# Tuning a minibinder against a bacterial adenylate cyclase

A phenylalanine, set just after a proline in a surface loop, is the landmark of this site on an adenylate cyclase from Alphaproteobacteria. An aspartate sits beside the pair, and a short strand runs nearby. The binder was an 81-residue miniprotein, edited trial by trial. All structures and binding changes here came from computation, not from laboratory measurement.

Target sequence (possibly a single domain of the enzyme): MGAIKMKRGDFVASRFHHERAIELAPNDAYTVGRCAAFYLFAGEPLRALELLDRAETLDPFLPVWITEERVAALYALDRFEDMFEVAHKLPFQTRRTYLYRIAARMARGETPRGAELVAQALALDPSLSAEYLIGQELFKDKGILGALVERTRAAGLPASRDAASCAA

Starting binder: SREAQEARLAEMEQIYRDRLAEVSASAGTRSPEEVERMEAALRRFYERYAGEIQDAIASGNPDVLVANVEEAIDALLERLQ

Predicted complex (target, then binder):
């Protein structure tokens, strides 16, 4: 329910549902991850990190998709070195962690490193494109999403799935 | 791709089995309590992260990538010794 409200842009209703869910199941990894994502997308990345810190105290084996919220929160705070450290310690990488790593390199002006990460990501998934971000990264502040798309595109990531197919 | 994810799952399983065997064989240099703790942590690591990859495969999510598994396991074991 909360995630559907967030996709529709109703962050007030989404906040109510997520905050109630964490109140009822504060130590559930899935609930923690949904609530951390909510705070991140609502523009409260520090609250997302606080929630994730508590969850890690309770369970050191958080799923990667939950730790992705820490990666995104650190990116939103411009804490790029901390973000790289978190991402590099993950037991596996995902589309999402690659895209945030690429964007962070580009934010730092490290274009060769960003381009190298694009090449790596496309070798692993030739269909990857900036379109992936648009449907998944539900930031209330669309400037954050816009910068993510712009930075990954500047590193050489295809704009769309069709462009990715041609580039391959 | 599904095939790539299945290969990554198999790789994770092989690394897990190798490290578990190494920990089990270390009983002469580690206490029984230390070995048990390390074995339990390895099992939890594998169950969590192999399970996540399995769920991704079942749901048709082709983009769970397996990287740094060996390094992540070695760092875990280092913290527990």
């Amino acid at each position: 329910m909360g995630a559907i409200k967030m996709k529709r842009g109703d962050f007030v209703a989404s906040r109510f549902h997520h905050e109630r869910a964490i109140e009822l199941a504060p130590n559930d990894a899935y609930t923690v991850g949904r609530c951390a994502a909510f705070y991140l997308f609502a523009g409260e990345p520090l609250r997302a990190l606080e929630l994730l810190d508590r969850a890690e105290t309770l369970d050191p084996f958080l799923p990667v998709w939950i730790t992705e919220e820490r990666v995104a929160a650190l990116y939103a705070l411009d804490r790029f070195e901390d973000m790289f450290e978190v991402a590099h310690k993950l037991p596996f990488q995902t589309r999402r962690t690659y895209l945030y790593r690429i964007a962070a390199r580009m934010a730092r002006g490290e274009t060769p490193r960003g381009a190298e990460l694009v090449a790596q990501a496309l070798a692993l998934d030739p269909s990857l494109s900036a379109e992936y971000l648009i449907g998944q990264e539900l930031f209330k502040d669309k400037g954050i999403l816009g910068a993510l798309v712009e930075r990954t595109r500047a590193a050489g990531l295809p704009a769309s799935r069709d462009a990715a197919s041609c580039a391959a | 791709s599904r095939e790539a994810q299945e290969a990554r799952l198999a790789e994770m399983e092989q690394i897990y089995r190798d490290r578990l065997a190494e920990v089990s064989a270390s009983a002469g240099t580690r206490s029984p309590e230390e070995v048990e703790r390390m074995e339990a942590a390895l099992r939890r690591f594998y169950e969590r992260y192999a399970g996540e990859i399995q769920d991704a495969i079942a749901s048709g999510n082709p983009d769970v990538l397996v990287a740094n598994v060996e390094e992540a396991i070695d760092a875990l074991l280092e913290r527990l010794q």

That phenylalanine is target F61. In the starting model, binder R44, F45, R48 and Y49 from the second helix surrounded it, along with L76 from the third. The arginines also formed salt bridges with target D59. Further along, binder E52 hydrogen-bonded to the backbone of target V64 and W65, binder D63 paired with target R95, and binder L65 lay along the target strand at Q93.

Each trial was compared with the parent sequence, meaning the best design up to that point.

## 1. A56Q/V64I

For binding to the target, A56Q/V64I was predicted to be beneficial. Binder position 56, in the second helix, had no lasting contact before or after. In the following loop, I64 rested against target F92 as valine had, offering a little more nonpolar surface to the ring.

Backbone hydrogen bonds appeared from binder P62 to target R95 and from binder N68 and V69 to target P91, while binder I53 lost touch with F92. The segment may have settled more closely along the target strand, though neither swap can be credited alone. Both were carried forward.

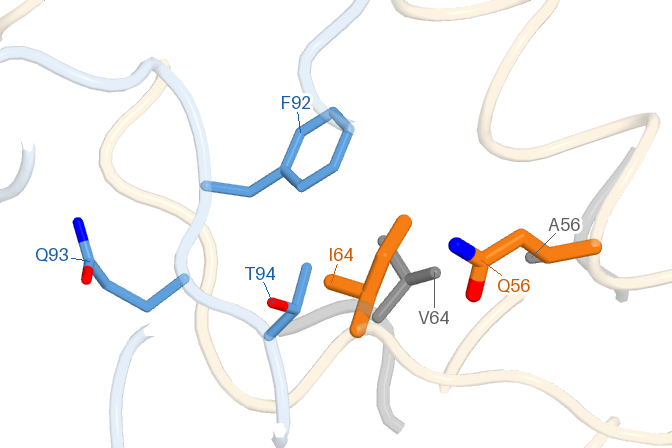
V64I and A56Q with target F92, Q93 and T94, showing old side chains in gray, new ones in orange and target residues in blue. In every panel, a dashed line is a polar contact in that particular model; the text counts only contacts that most of the models share.

## 2. R44L/N68S

Judged against the parent sequence, R44L/N68S conferred greatly diminished predicted binding. The variant could not be placed reliably on the target, so only the old contacts offer clues. Leucine cannot reproduce the salt bridge from binder R44 to target D59. Serine is shorter than binder N68, a loop residue that had hydrogen-bonded to the backbone of target L90. Either loss could have mattered, and the pair was dropped.

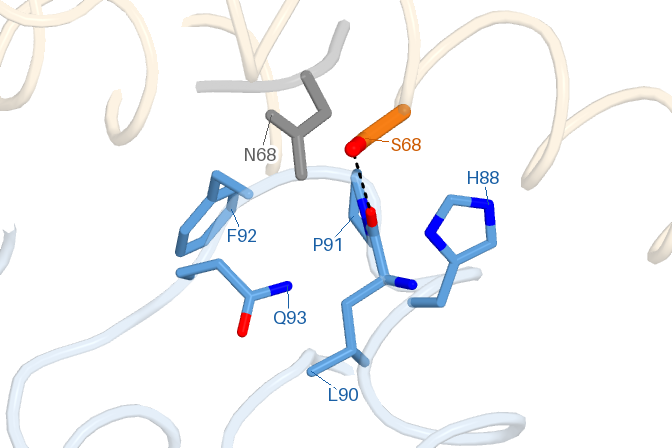
N68S beside target H88, L90, P91, F92 and Q93.

## 3. E6A/F45Y

With E6A/F45Y, the binder's modelled hold on the target was looser. Binder position 6, in the first helix, stayed clear of the interface. Y45 touched target F61 and P91 just as phenylalanine had, but binder A72 lost contact with P91. The added hydroxyl may have been awkward between these nonpolar rings, although E6A could also have contributed. The parent sequence stood.

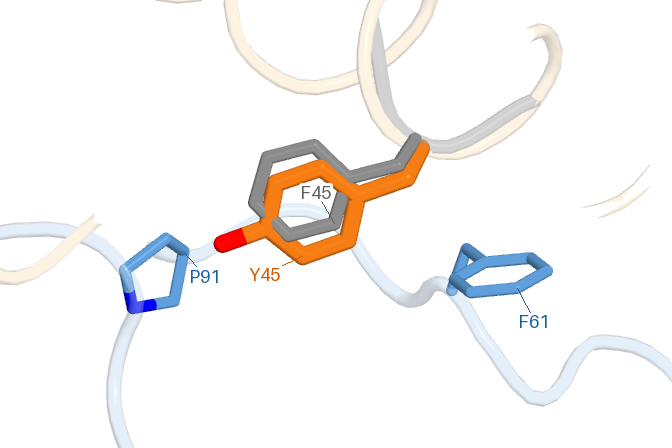
F45Y with target F61 and P91.

## 4. F45M/L76Y

F45M/L76Y was predicted to be strongly detrimental to binding. Binder M45 still reached target F61 but no longer P91, while Y76 kept the leucine's contact with F61. Binder Y49 came away from target F61 and P63, and binder V69 lost its backbone bond to P91, though binder I53 regained target F92.

A flexible methionine may fill the space less well than a flat ring, or the larger tyrosine may have crowded its neighbors. Neither swap was kept.

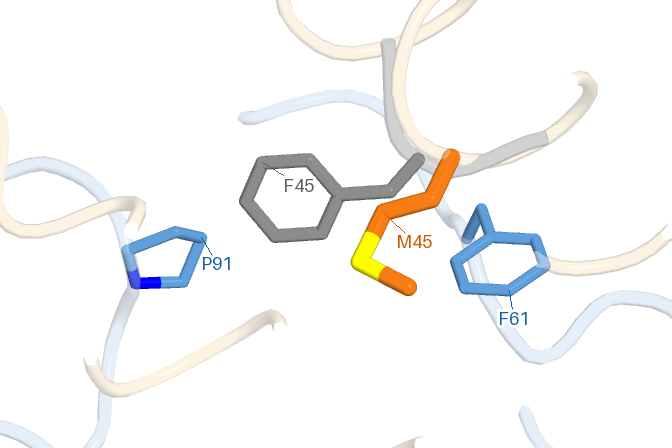
F45M with target F61 and P91.

## 5. T29V

Relative to the parent sequence, T29V conferred essentially no change in computed binding. Threonine and valine are similar in size and shape, and neither made a persistent target contact from this binder loop. Threonine was retained.

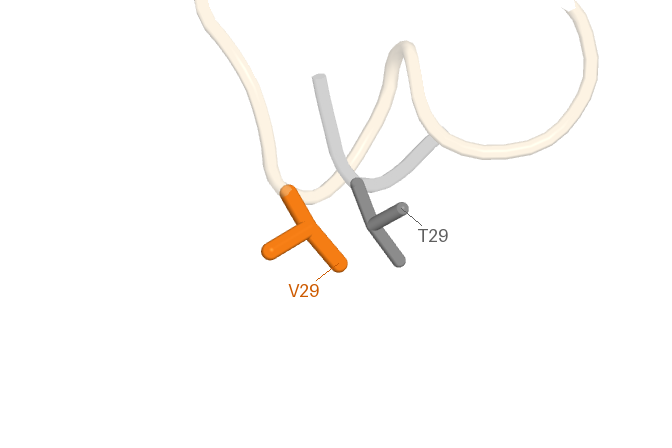
T29V, with no target residue near enough to be drawn.

## 6. E52A/L65Q

E52A/L65Q left the predicted grip on the target much looser. Binder E52 had accepted hydrogen bonds from the backbone of target V64 and W65, which alanine's methyl group cannot do. A52 touched only target F92.

In the binder's strand, L65 had bonded through its backbone to target Q93 and nestled against T94, R95, Y98 and L124. The polar Q65 paired with target P91 instead, and the whole binder shifted. Removing a polar anchor and a hydrophobic one together probably let it slip. Both swaps were discarded.

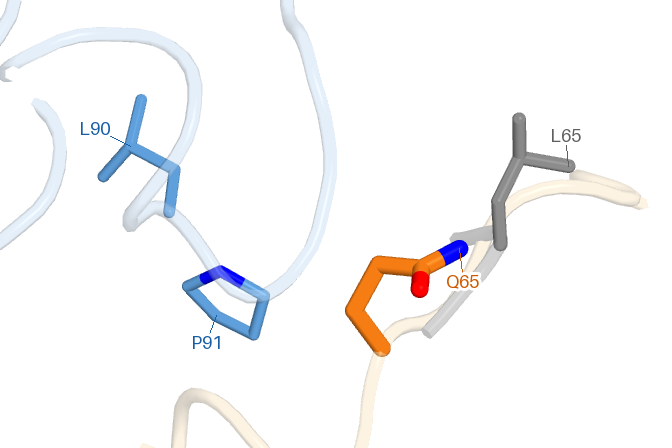
L65Q near target L90 and P91, with the old binder superimposed on the new pose.

## 7. A67L

The single swap A67L was expected to benefit binding. From the binder's strand, leucine only grazed target P91 and F92, as alanine had. The new contact was next door, where binder N68 gained a hydrogen bond to the backbone of target H88. Leucine suits a strand somewhat better than alanine does, so it may have helped indirectly by steadying this segment. A67L joined the parent sequence.

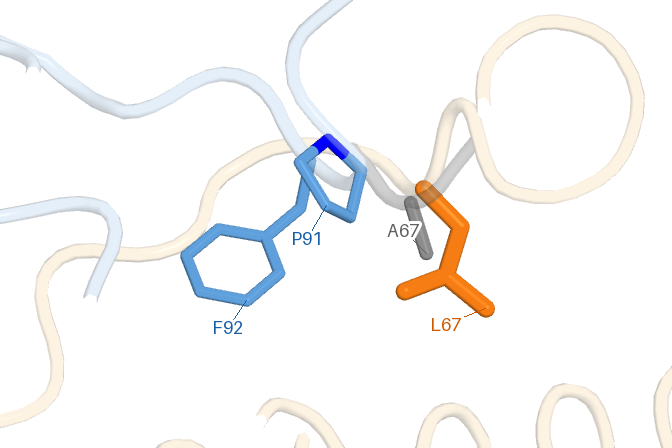
A67L beside target P91 and F92.

## 8. E6L/M38R

Compared with the parent sequence, E6L/M38R conferred improved binding in the model. Neither position, in the binder's first and second helices respectively, made sustained contact with the target before or after. Binder D63 newly touched target T94, but the contacts do not really explain the gain. Both swaps were carried forward.

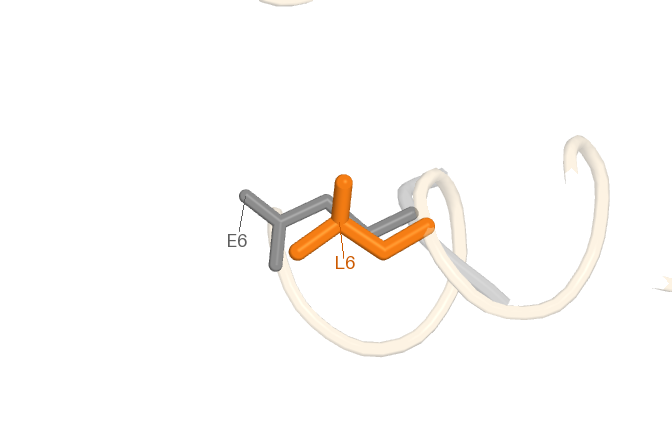
E6L, which has no target residue close enough to show.

## 9. D63H

After D63H, the computed hold on the target was far looser. Binder D63, in the loop before the strand, had formed a salt bridge with target R95 and a hydrogen bond with Y132, despite lying near the like-charged target E68.

Histidine hydrogen-bonded to E68 and Y132, touched R96 and kept the backbone bond to R95, but the salt bridge was gone. Binder Y49 also lost contact with target L62 and P63, and binder E52 lost its bond to target W65. The charge pairing was apparently worth more than relief from the repulsion, and aspartate stayed.

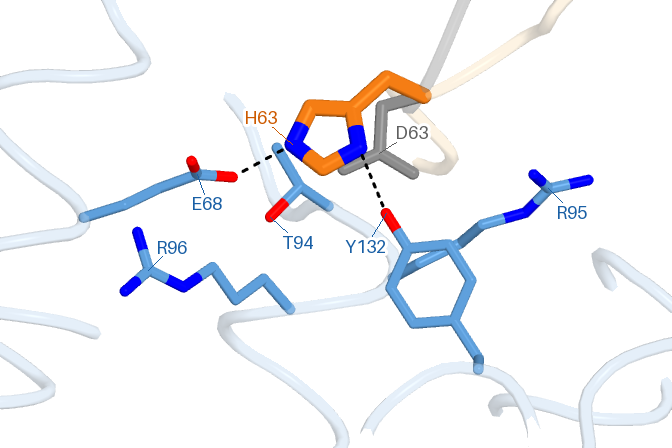
D63H among target E68, T94, R95, R96 and Y132.

## 10. Y49W/V66K

For binding, Y49W/V66K was predicted to be highly detrimental, and no trustworthy pose emerged. Binder Y49 had touched target F61 through V64 as well as P91, and hydrogen-bonded to the backbone of L62. Tryptophan is bulkier and lacks the hydroxyl. Binder V66 had paired with target Q93 and leaned on L124, a nonpolar neighbor that might not suit lysine. Either swap could have been responsible, and neither was adopted.

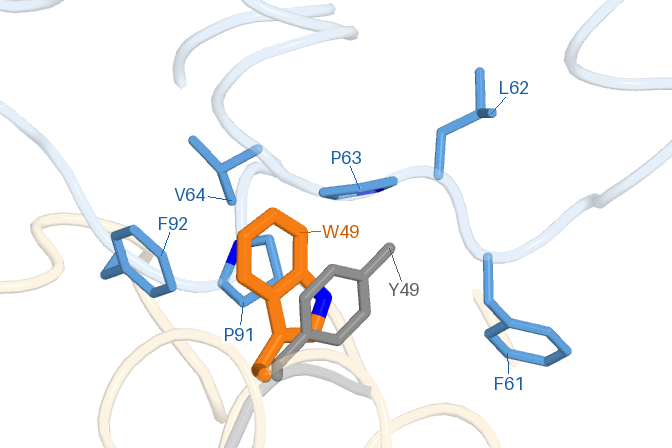
Y49W with target F61 through V64, P91 and F92, the variant overlaid on the earlier design's pose.

## 11. R44K/L67F

Against the parent sequence, R44K/L67F conferred sharply diminished modelled binding. Binder K44 still touched target F61 but made no salt bridge with D59. Lysine keeps the charge, yet may lack the reach and hydrogen-bonding geometry of arginine.

Binder F67 merely brushed target P91 and F92, like the leucine before it. Nearby, binder V66 traded target L124 for Y98, and binder A75 lost target K89, so the larger ring may share the blame. The pair was set aside.

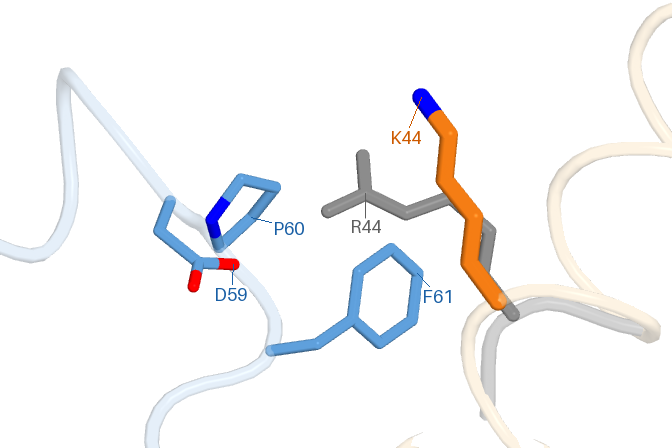
R44K with target D59, P60 and F61.

## 12. Y49Q/L76Y

Y49Q/L76Y loosened the expected hold on the target considerably. Binder Q49 touched only target P91 and F92, giving up the F61 loop and the hydrogen bond to L62. Binder Y76 again stayed against F61. Binder E71 gained a hydrogen bond to target H88, but binder F45 lost P91 and E52 lost W65.

Glutamine probably could not replace tyrosine's broad ring, though L76Y was never tested alone and may also have cost something. The parent sequence was unchanged.

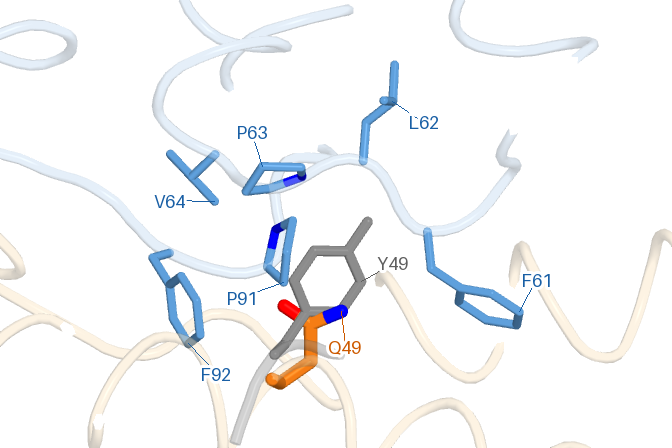
Y49Q with target F61 through V64, P91 and F92.

## 13. Y49L/V66L

Y49L/V66L was computed to be severely detrimental to binding, leaving the binder's placement uncertain. Leucine at binder position 49 is hydrophobic, but has no hydroxyl to offer the backbone of target L62. At binder position 66, it removed the beta-branching that favors a strand and may have supported pairing with target Q93. The effects could not be separated, and both swaps were dropped.

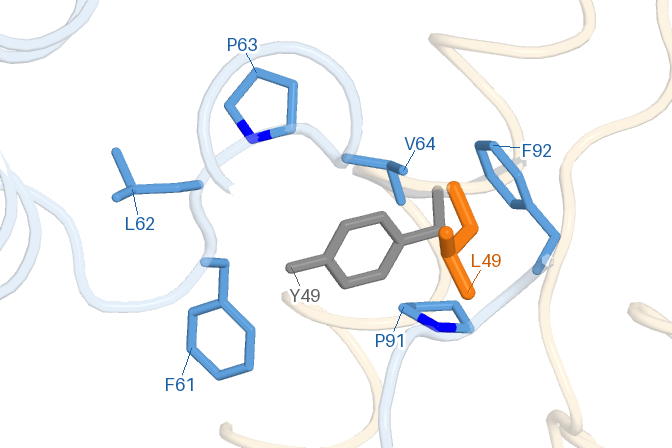
Y49L with target F61 through V64, P91 and F92, the variant superimposed on the earlier design's pose.

## 14. R48F/L65F

Measured against the parent sequence in the model, R48F/L65F conferred much weaker predicted binding. Binder F48 moved from target F61 to L62 and P63 and could not form the salt bridge with D59. Binder Y49 lost those same L62 and P63 contacts, suggesting that the new ring displaced it.

Binder F65 kept its backbone bond to target Q93 but lost the leucine's contacts with T94, R95, Y98 and L124. Shape therefore seemed to matter there as well as hydrophobicity. Neither swap was retained.

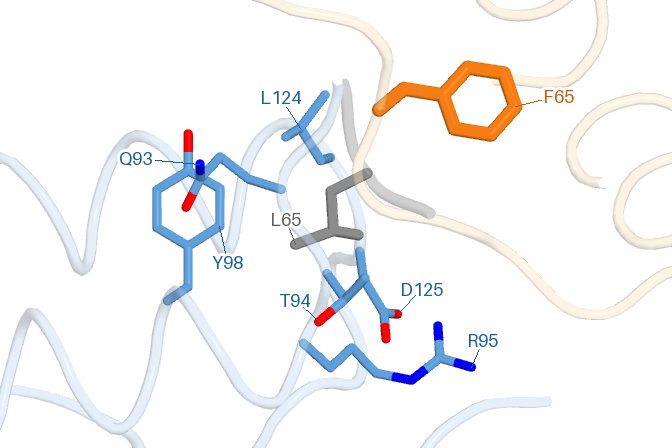
L65F with target Q93, T94, R95, Y98, L124 and D125.

## 15. L67E/A75M

With L67E/A75M, the predicted hold on the target became far looser. Binder E67 touched target Q93 and hydrogen-bonded to Y98, but its neighbor V66 lost its backbone pairing with Q93. In the third helix, binder A75 had sat against target K89, whereas methionine only skimmed H88 and K89. The new side-chain bond may have come at the expense of strand pairing, and methionine may have fitted poorly. The pair was not kept.

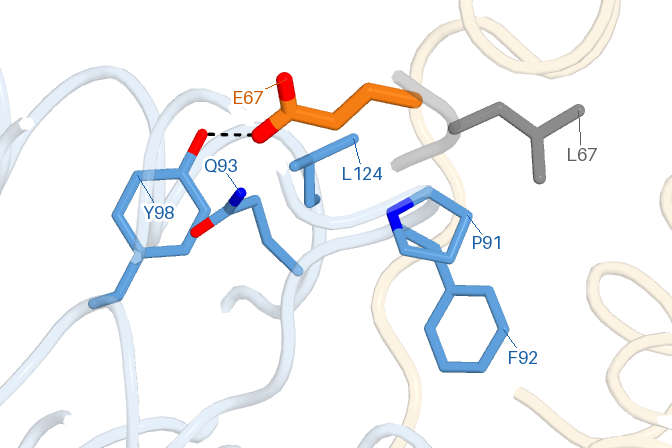
L67E with target P91, F92, Q93, Y98 and L124.

## What this target wants from a binder

The best design overall came from trial 8 and carried E6L/M38R/A56Q/V64I/A67L. It was predicted to bind far better than the start, with a confidently modelled interface.

Final binder: SREAQLARLAEMEQIYRDRLAEVSASAGTRSPEEVERREAALRRFYERYAGEIQDQIASGNPDILVLNVEEAIDALLERLQ

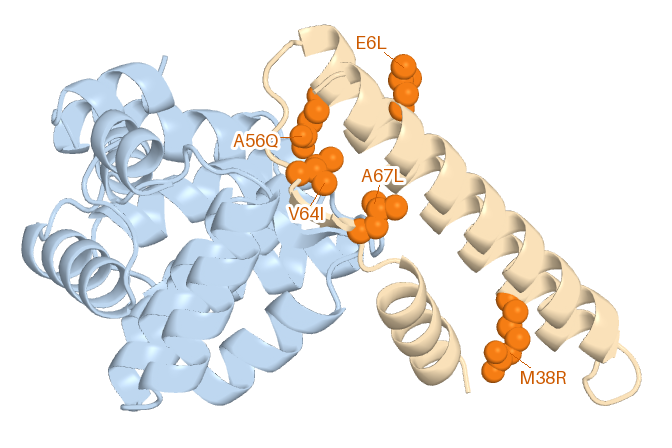
The final complex, with the target pale blue, the binder pale orange and side chains that differ from the start as orange spheres.

Around target F61, the predictions favor arginines at binder positions 44 and 48 to pair with target D59, phenylalanine at 45 to span F61 and P91, and leucine at 76. Tyrosine at 49 supplies both a ring and a hydrogen bond, and glutamate at 52 engages the backbone of target V64 and W65.

Along the target strand, they favor aspartate at binder position 63 for target R95, followed by aliphatic residues: I64 against target F92, L65 against Y98 and L124, V66 paired with Q93, and L67. Binder N68 then bonds to the backbone of target H88, L90 and P91, and small alanines at 72 and 75 meet P91 and K89.

The predictions argue against giving up salt bridges, replacing Y49, or putting charged or aromatic side chains into the binder's strand. Most of that evidence came from paired swaps, and only the preference for aspartate over histidine at 63 and for leucine over alanine at 67 was isolated. The modelled gains came from changes at the edge of the interface or away from it, with the main anchors left intact.